Substitutions in a minibinder against a cyanobacterial aspartyl protease

The target is an aspartyl protease from Cyanobacteriota, and the sequence used here may be one domain of it. The site is a stretch of strand and a neighbouring helix, with exposed nonpolar side chains bordered by acidic ones.

Target sequence: MIQGIFGSEGQLFFELDLITNDGLNLPVDAMLDTGFTGFLAINKQDLDSLDWIYIGKERLRTAQGETKFSTYSGKILLDEQEYQIPVYAGDEITEILLGSKWLKILPLVANYQAGLLTLG

The 89-residue starting binder: SKEKERARKRRRMLLGFALLRFINELIEEYGENINDKNAKKIMRRFEKFAKKKLKELGLDRPEDLEVAEKLRKKFEKLLKRLIRELKAQ

Folding the sequences together gives this model.
């Protein structure tokens, strides 16, 4: 179980580590985005630092219709566990995104009134 | 303020990605010339770059410096592993 932080505009932020292909950990904040139906999304320029293996392109529904995104096999440390997951890469992504696929595995508690934010 | 702390966390993340990118550049630059003779020079180049990026990003708190130090330690371990693998060829 990890404690999250509410952003000033009500965003849901959680800490995780990105793990490079060579095993280097980089702690980052990720924003939970339930409108993103995958595991993780990251800016494409930041992927060059991670040396993750390219998988292919996948379609993802957006407000503008379906768009193809490059996907990579990435590793992260989340809630003290390592996960190997498909990661979406886009040029216009400004936050590291945690998607709704996580919510099938990790219970989310978001109570703005009580100031309570947990995942797992 | 929470907004200032969030901005600093973003700068800390930018530091981390810059350092990882530089590590990859150093490994690519030296290639098979990664050896015991070059290891100290490689690490000094990383440390100099990290010091420069910390200054450029205005990062001087212990938690900021910790990002660079954790990456430095892991990079040093990675170099030692690469040297062993290259010697075994």
């Amino acid at each position: 179980m990890i404690q999250g932080i509410f952003g000033s505009e009500g965003q849901l932020f959680f800490e995780l580590d990105l793990i490079t292909n060579d095993g280097l950990n980089l702690p980052v904040d990720a924003m939970l985005d339930t409108g993103f139906t995958g595991f993780l999304a990251i800016n494409k320029q930041d992927l060059d630092s991670l040396d993750w293996i390219y998988i292919g392109k996948e379609r993802l529904r957006t407000a503008q219709g379906e768009t193809k995104f490059s996907t990579y096999s990435g590793k992260i440390l989340l809630d003290e566990q390592e996960y190997q997951i498909p990661v979406y890469a886009g040029d216009e992504i400004t936050e590291i995104l945690l998607g709704s696929k996580w919510l099938k595995i990790l219970p989310l508690v978001a109570n703005y009134q009580a100031g309570l934010l947990t995942l797992g | 303020s929470k907004e200032k702390e969030r901005a600093r966390k973003r700068r800390r993340m930018l530091l981390g990605f810059a350092l990882l990118r530089f590590i990859n550049e150093l490994i690519e630059e030296y290639g098979e010339n990664i050896n015991d003779k070059n290891a100290k020079k490689i690490m000094r180049r990383f440390e100099k770059f990290a010091k420069k990026k910390l200054k450029e990003l205005g990062l001087d708190r212990p938690e900021d410096l910790e990002v660079a130090e954790k990456l430095r330690k892991k990079f040093e371990k990675l170099l030692k592993r690469l040297i062993r693998e290259l010697k075994a060829q």

The binder lays its first helix across the site and reaches one edge with its third. All structures and outcomes here are computed from predicted interfaces, and none is measured. Each mutant is made from the incumbent, the best design so far, and compared with it.

We begin with L20T. Binder Leu20 sits among target Thr20, Leu24, Leu26 and Ser49. Against the incumbent, L20T is predicted to leave a far poorer binder. The mutant cannot be placed reliably on the target. Threonine is shorter, more polar and less suited to a helix, so it probably fails to cover the target's leucines.

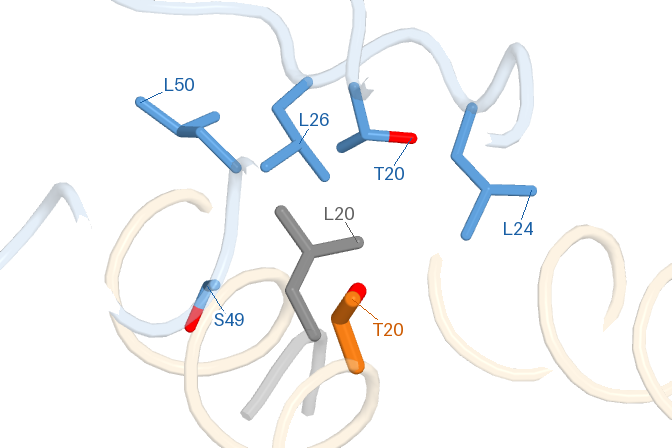
L20T beside target Thr20, Leu24, Leu26 and Ser49, with the old side chain gray, the new one orange and the target's residues blue. The close-ups each come from a single predicted structure, whose polar contacts are dashed; the description keeps to bonds found in a majority of the models.

The next mutant combines G16P and K74I. Binder Gly16 grazes target Leu26, while binder Lys74 lies against target Leu24 and hydrogen bonds to Asn25. As far as predicted binding goes, the pair is severely detrimental. No dependable complex emerges. Proline could distort the first helix, and an isoleucine side chain cannot hydrogen bond, but their effects cannot be separated.

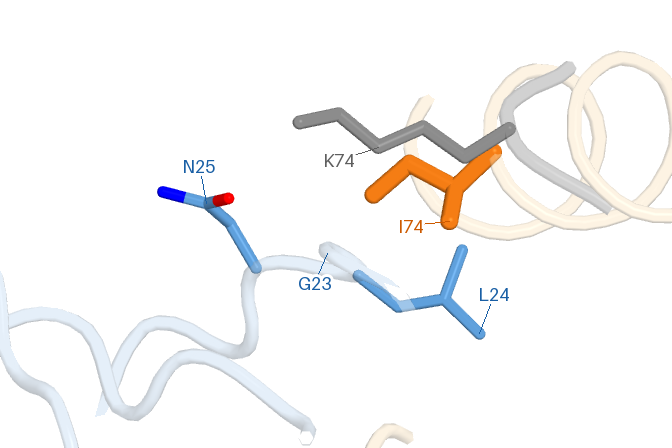
K74I laid onto the incumbent's pose, near target Gly23, Leu24 and Asn25.

Now take F17Y with I23R. Binder Phe17 nestles among target Leu18, Leu26, Asp46 and Leu50, with a backbone hydrogen bond to Ser49, and binder Ile23 touches target Leu24. Placed in the incumbent, these substitutions shift modelled binding sharply for the worse. The binder's position becomes uncertain. Both bring polar groups onto largely nonpolar surface, and either could be responsible.

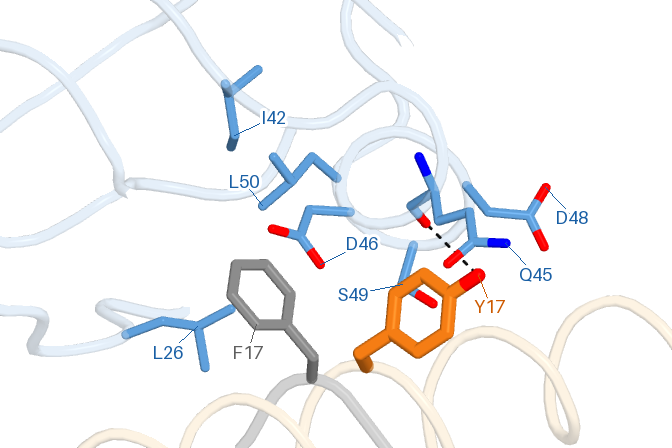
F17Y among target Leu26, Ile42, Asp46, Ser49 and Leu50.

R21D replaces a binder arginine that hydrogen bonds to target Ser49. For the complex, this is computed to be a strongly affinity-reducing change. There is no trustworthy pose to inspect, but a short carboxylate would plausibly lose that bond and be repelled by target Asp46.

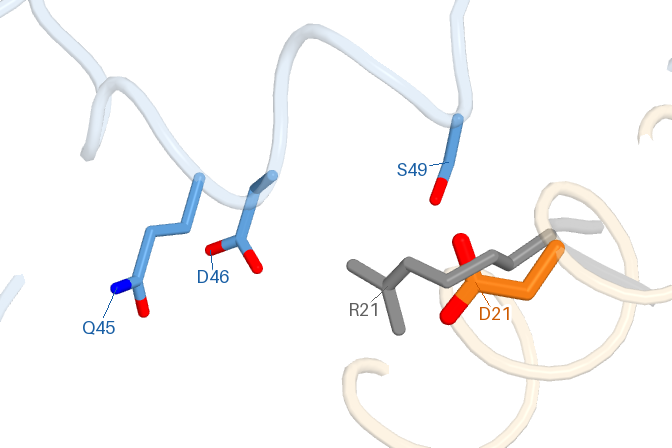
R21D laid onto the incumbent's pose, near target Gln45, Asp46 and Ser49.

On the binder's third helix, R81G removes a side chain that only brushes target Asp22. Put simply, R81G is expected to make the binder stick less tightly. Its placement is again unreliable. So light a contact hardly explains this, though glycine may loosen the helix, and a positive charge near the aspartate may help at a distance.

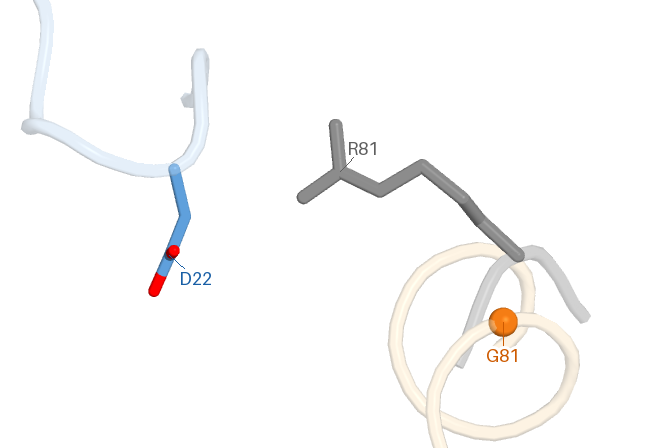
R81G beside target Asp22.

K74Q changes the binder lysine that meets target Leu24 and hydrogen bonds to Asn25. The prediction for K74Q is a large improvement, and this mutant becomes the incumbent. Binder Gln74 rests against both target residues and hydrogen bonds to the backbone of Asn25. Elsewhere, binder Met13 gains contact with target Asp29, and binder Leu78 with target Leu24. A neutral amide probably suits the exposed strand backbone better than a charged amine, which is costly to strip of water.

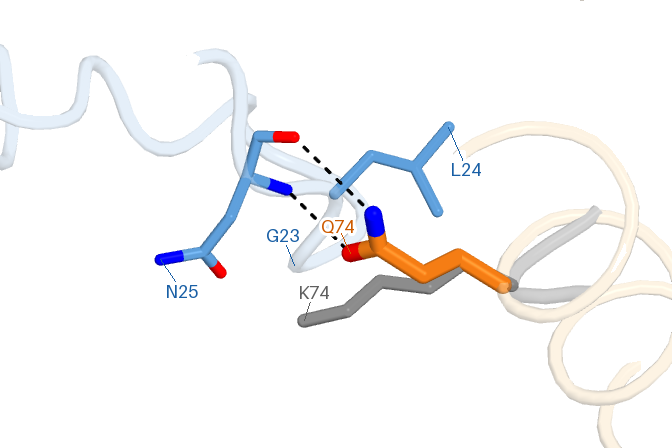
K74Q beside target Gly23, Leu24 and Asn25.

E3K reverses the charge of binder Glu3, which lies just within reach of target Ser8. Against the incumbent, E3K is predicted to leave binding about unchanged, and it is not kept. The lysine finds no lasting partner, suggesting that this position is peripheral.

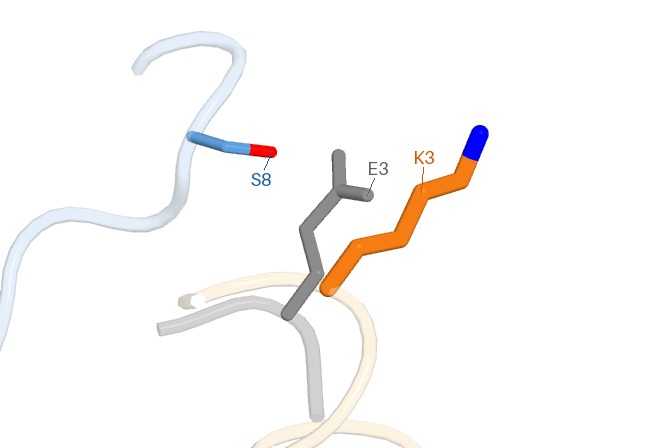
E3K near target Ser8.

K9Y and R21Y come together. Binder Lys9 forms salt bridges with target Glu15 and Asp29, and binder Arg21 now hydrogen bonds to the backbone of target Gln45. For modelled binding, the pair is detrimental. Binder Tyr9 touches target Asp29 and bonds to its backbone, binder Tyr21 lies on target Asp48 and Ser49, and binder Asn24 gains a bond to the backbone of target Ser49. These contacts apparently do not repay the loss of positive charge beside an acidic surface.

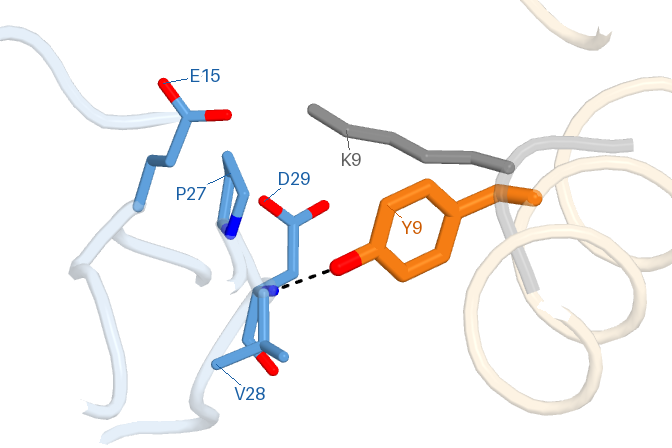
K9Y beside target Glu15, Pro27, Val28 and Asp29.

Next is N24R with Q74H. Binder Asn24 hydrogen bonds to the backbone of target Asp48, and binder Gln74 to that of target Asn25. Introduced into the incumbent, they shift predicted binding very unfavorably. Binder Arg24 keeps its bond, but binder His74 loses the link to target Asn25 and sits against target Asp22 and Leu24. Binder Lys9 and Met13 both let go of target Asp29, although binder Arg21 and Lys70 pick up new contacts. The binder seems to settle differently, and either substitution could be the cause.

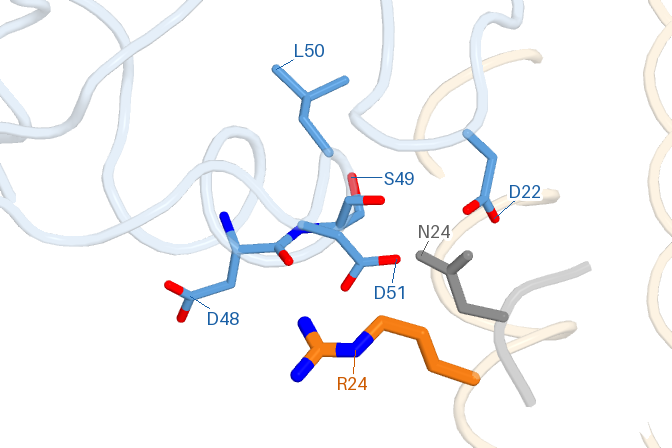
N24R near target Asp48, Ser49, Leu50 and Asp51.

I23L and L71N alter binder Ile23, which rests on target Leu24, and binder Leu71, which skims target Asn25. In the modelled complex, this variant greatly reduces affinity. Binder Leu23 still meets target Leu24, while binder Asn71 makes no persistent contact. Peripheral contacts appear, including a salt bridge from binder Arg81 to target Asp22, but binder Phe17 loses target Leu50. Perhaps altered packing between the binder's helices unseats the ring.

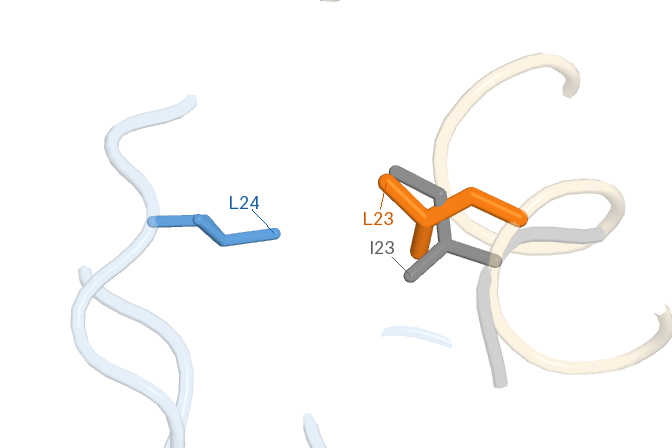
I23L beside target Leu24.

L14A and K70N change binder Leu14 and Lys70, neither of which holds a contact with the target. Simply put, the pair is predicted to make the binder stick more tightly, and both join K74Q in the incumbent. The new residues also stay clear of the target, while binder Asn24 adds a hydrogen bond to the backbone of target Ser49. The benefit is presumably indirect, and the contacts do not say which substitution supplies it.

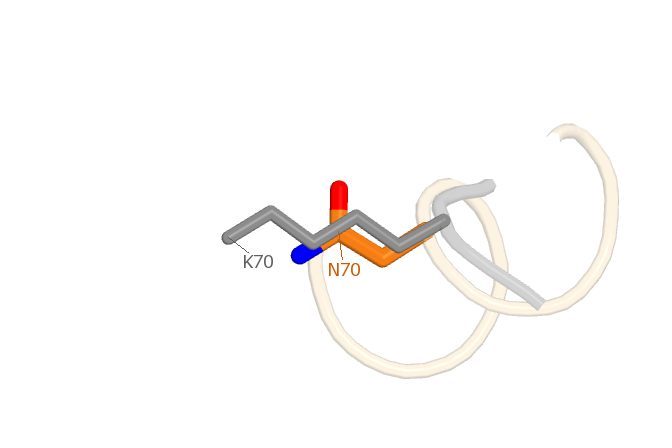
K70N, with no target residue close enough to be drawn.

K9Y is now paired with L78I. Binder Lys9 bridges to target Glu15 and Asp29, and binder Leu78 leans on target Asp22 and Leu24. In sum, the computed result is a major setback. Binder Ile78 keeps the same partners, and binder Tyr9 trades the salt bridges for contact with target Val28 and Asp29, including a backbone hydrogen bond. Binder Met13, Phe17 and Arg81 lose contacts too. Both mutants carrying K9Y fare worse, which implicates the lost charge, though neither isolates it.

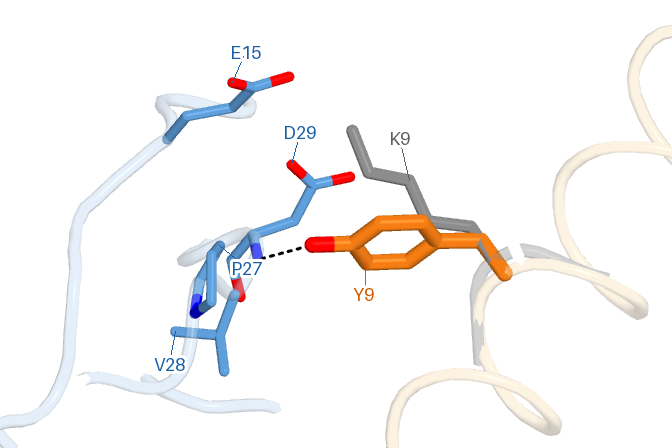
K9Y with target Glu15, Pro27, Val28 and Asp29.

S1N and I27V affect binder Ser1, which has no regular target partner, and binder Ile27, which just reaches target Asp22. Compared with the incumbent, the mutant is predicted to bind about equally well, and it is not carried forward. Neither new residue engages the target. The salt bridge from binder Arg6 to target Glu95 disappears, apparently at little cost.

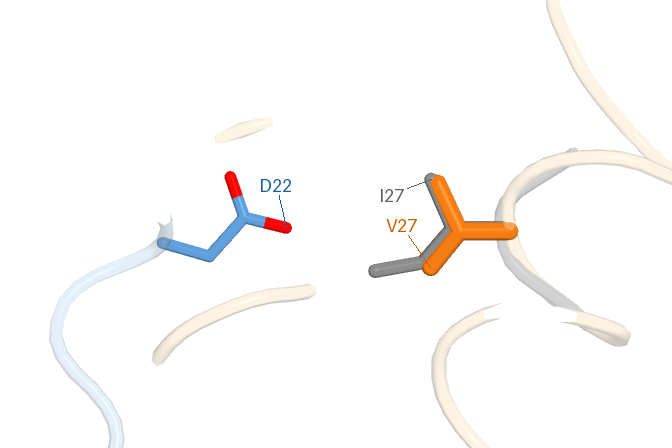
I27V near target Asp22.

K9D with F17V changes the binder lysine that pairs with target Glu15 and Asp29, and the binder ring whose pocket now includes target Val28 and Ile96. Where predicted binding is concerned, the combination is highly detrimental. No reliable arrangement is found. Aspartate would face like charges and valine would underfill the pocket, so either might suffice.

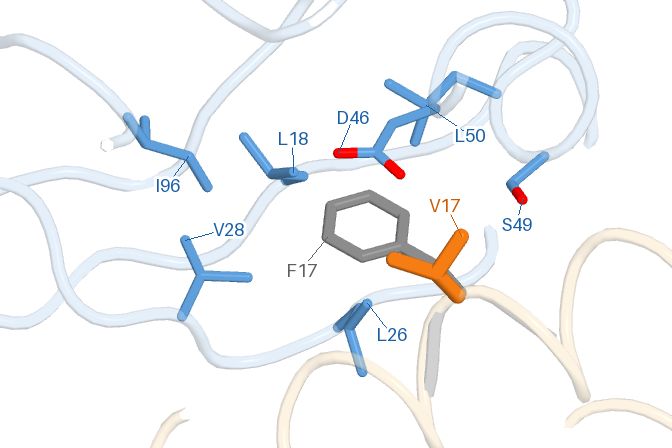
F17V laid onto the incumbent's pose, among target Leu18, Leu26, Val28, Leu50 and Ile96.

M13Q replaces a binder methionine lying across target Val28, Asp29 and Ile96. Placed in the incumbent, it leaves computed binding about where it was, and methionine stays. Binder Gln13 keeps target Val28, gives up Ile96 and hydrogen bonds to the backbone of Asp29, while binder Arg6 loses its bridge to target Glu95. The new bond may offset the lost packing.

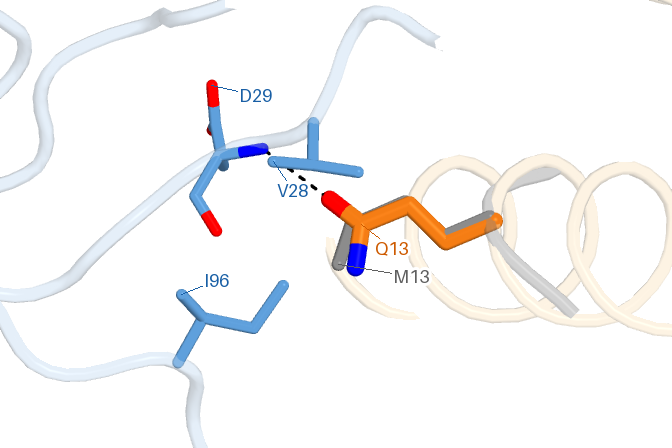
M13Q beside target Val28, Asp29 and Ile96.

L20P returns to the binder leucine seated among target Thr20, Leu24, Leu26 and Ser49. For the complex, the expected effect is a steep fall in affinity. The binder has no well-defined position. Like threonine, proline lacks leucine's nonpolar reach, and it probably kinks the helix as well.

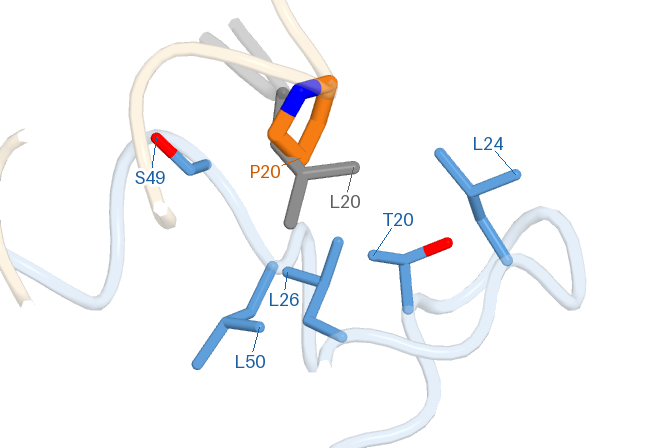
L20P among target Thr20, Leu24, Leu26 and Ser49.

F17E and L71F change binder Phe17, in its pocket between the target's strand and helix, and binder Leu71, which lightly touches target Asn25 and Leu26. Put plainly, the mutant is predicted to stick far less tightly. It yields no credible pose. Burying a carboxylate among leucines is the likelier cause, though added bulk at binder position 71 may contribute.

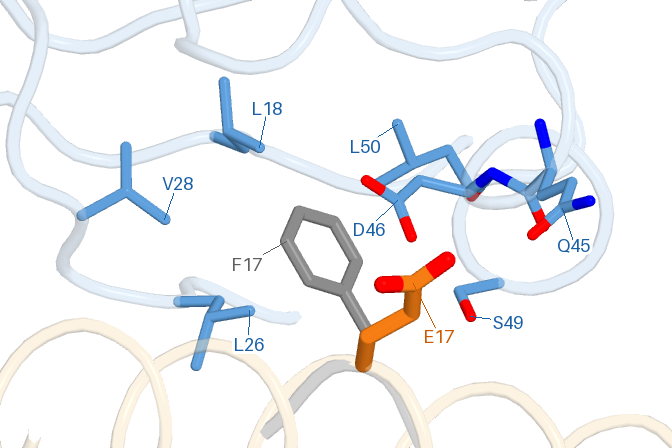
F17E laid onto the incumbent's pose, among target Leu18, Leu26, Val28, Asp46 and Leu50.

The best design overall carries L14A, K70N and K74Q. Its interface is modelled with confidence, and it is predicted to bind far better than the starting design.

Final sequence: SKEKERARKRRRMALGFALLRFINELIEEYGENINDKNAKKIMRRFEKFAKKKLKELGLDRPEDLEVAENLRKQFEKLLKRLIRELKAQ

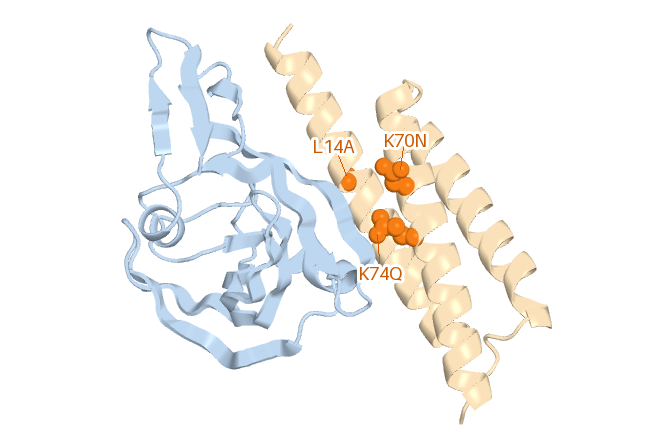
The whole final complex, with the target pale blue, the binder pale orange and the side chains that differ from the start as orange spheres.

The predictions favor a binder whose first helix presents large nonpolar side chains, Phe17 and Leu20, to the patch around target Leu18, Leu24, Leu26 and Leu50. Binder Ile23 and Leu78 extend that cover over target Leu24, and binder position 13 accepts methionine or glutamine. Along the acidic rim they favor keeping positive charge, notably binder Lys9 by target Glu15 and Asp29 and binder Arg21 by the target helix. Binder Arg6 and Arg10 also form salt bridges, though neither is varied. Neutral amides suit the target's exposed backbone, most clearly binder Gln74 at target Asn25, and probably binder Asn24 at target Asp48 and Ser49.

The same predictions argue against small or polar residues at binder positions 17 and 20, acids facing the acidic rim, and new prolines or glycines in the contacting helices. The evidence for binder positions 9, 17, 23, 24 and 78 comes only from paired substitutions, so the firmest preferences are for the binder's Leu20, Arg21 and Gln74.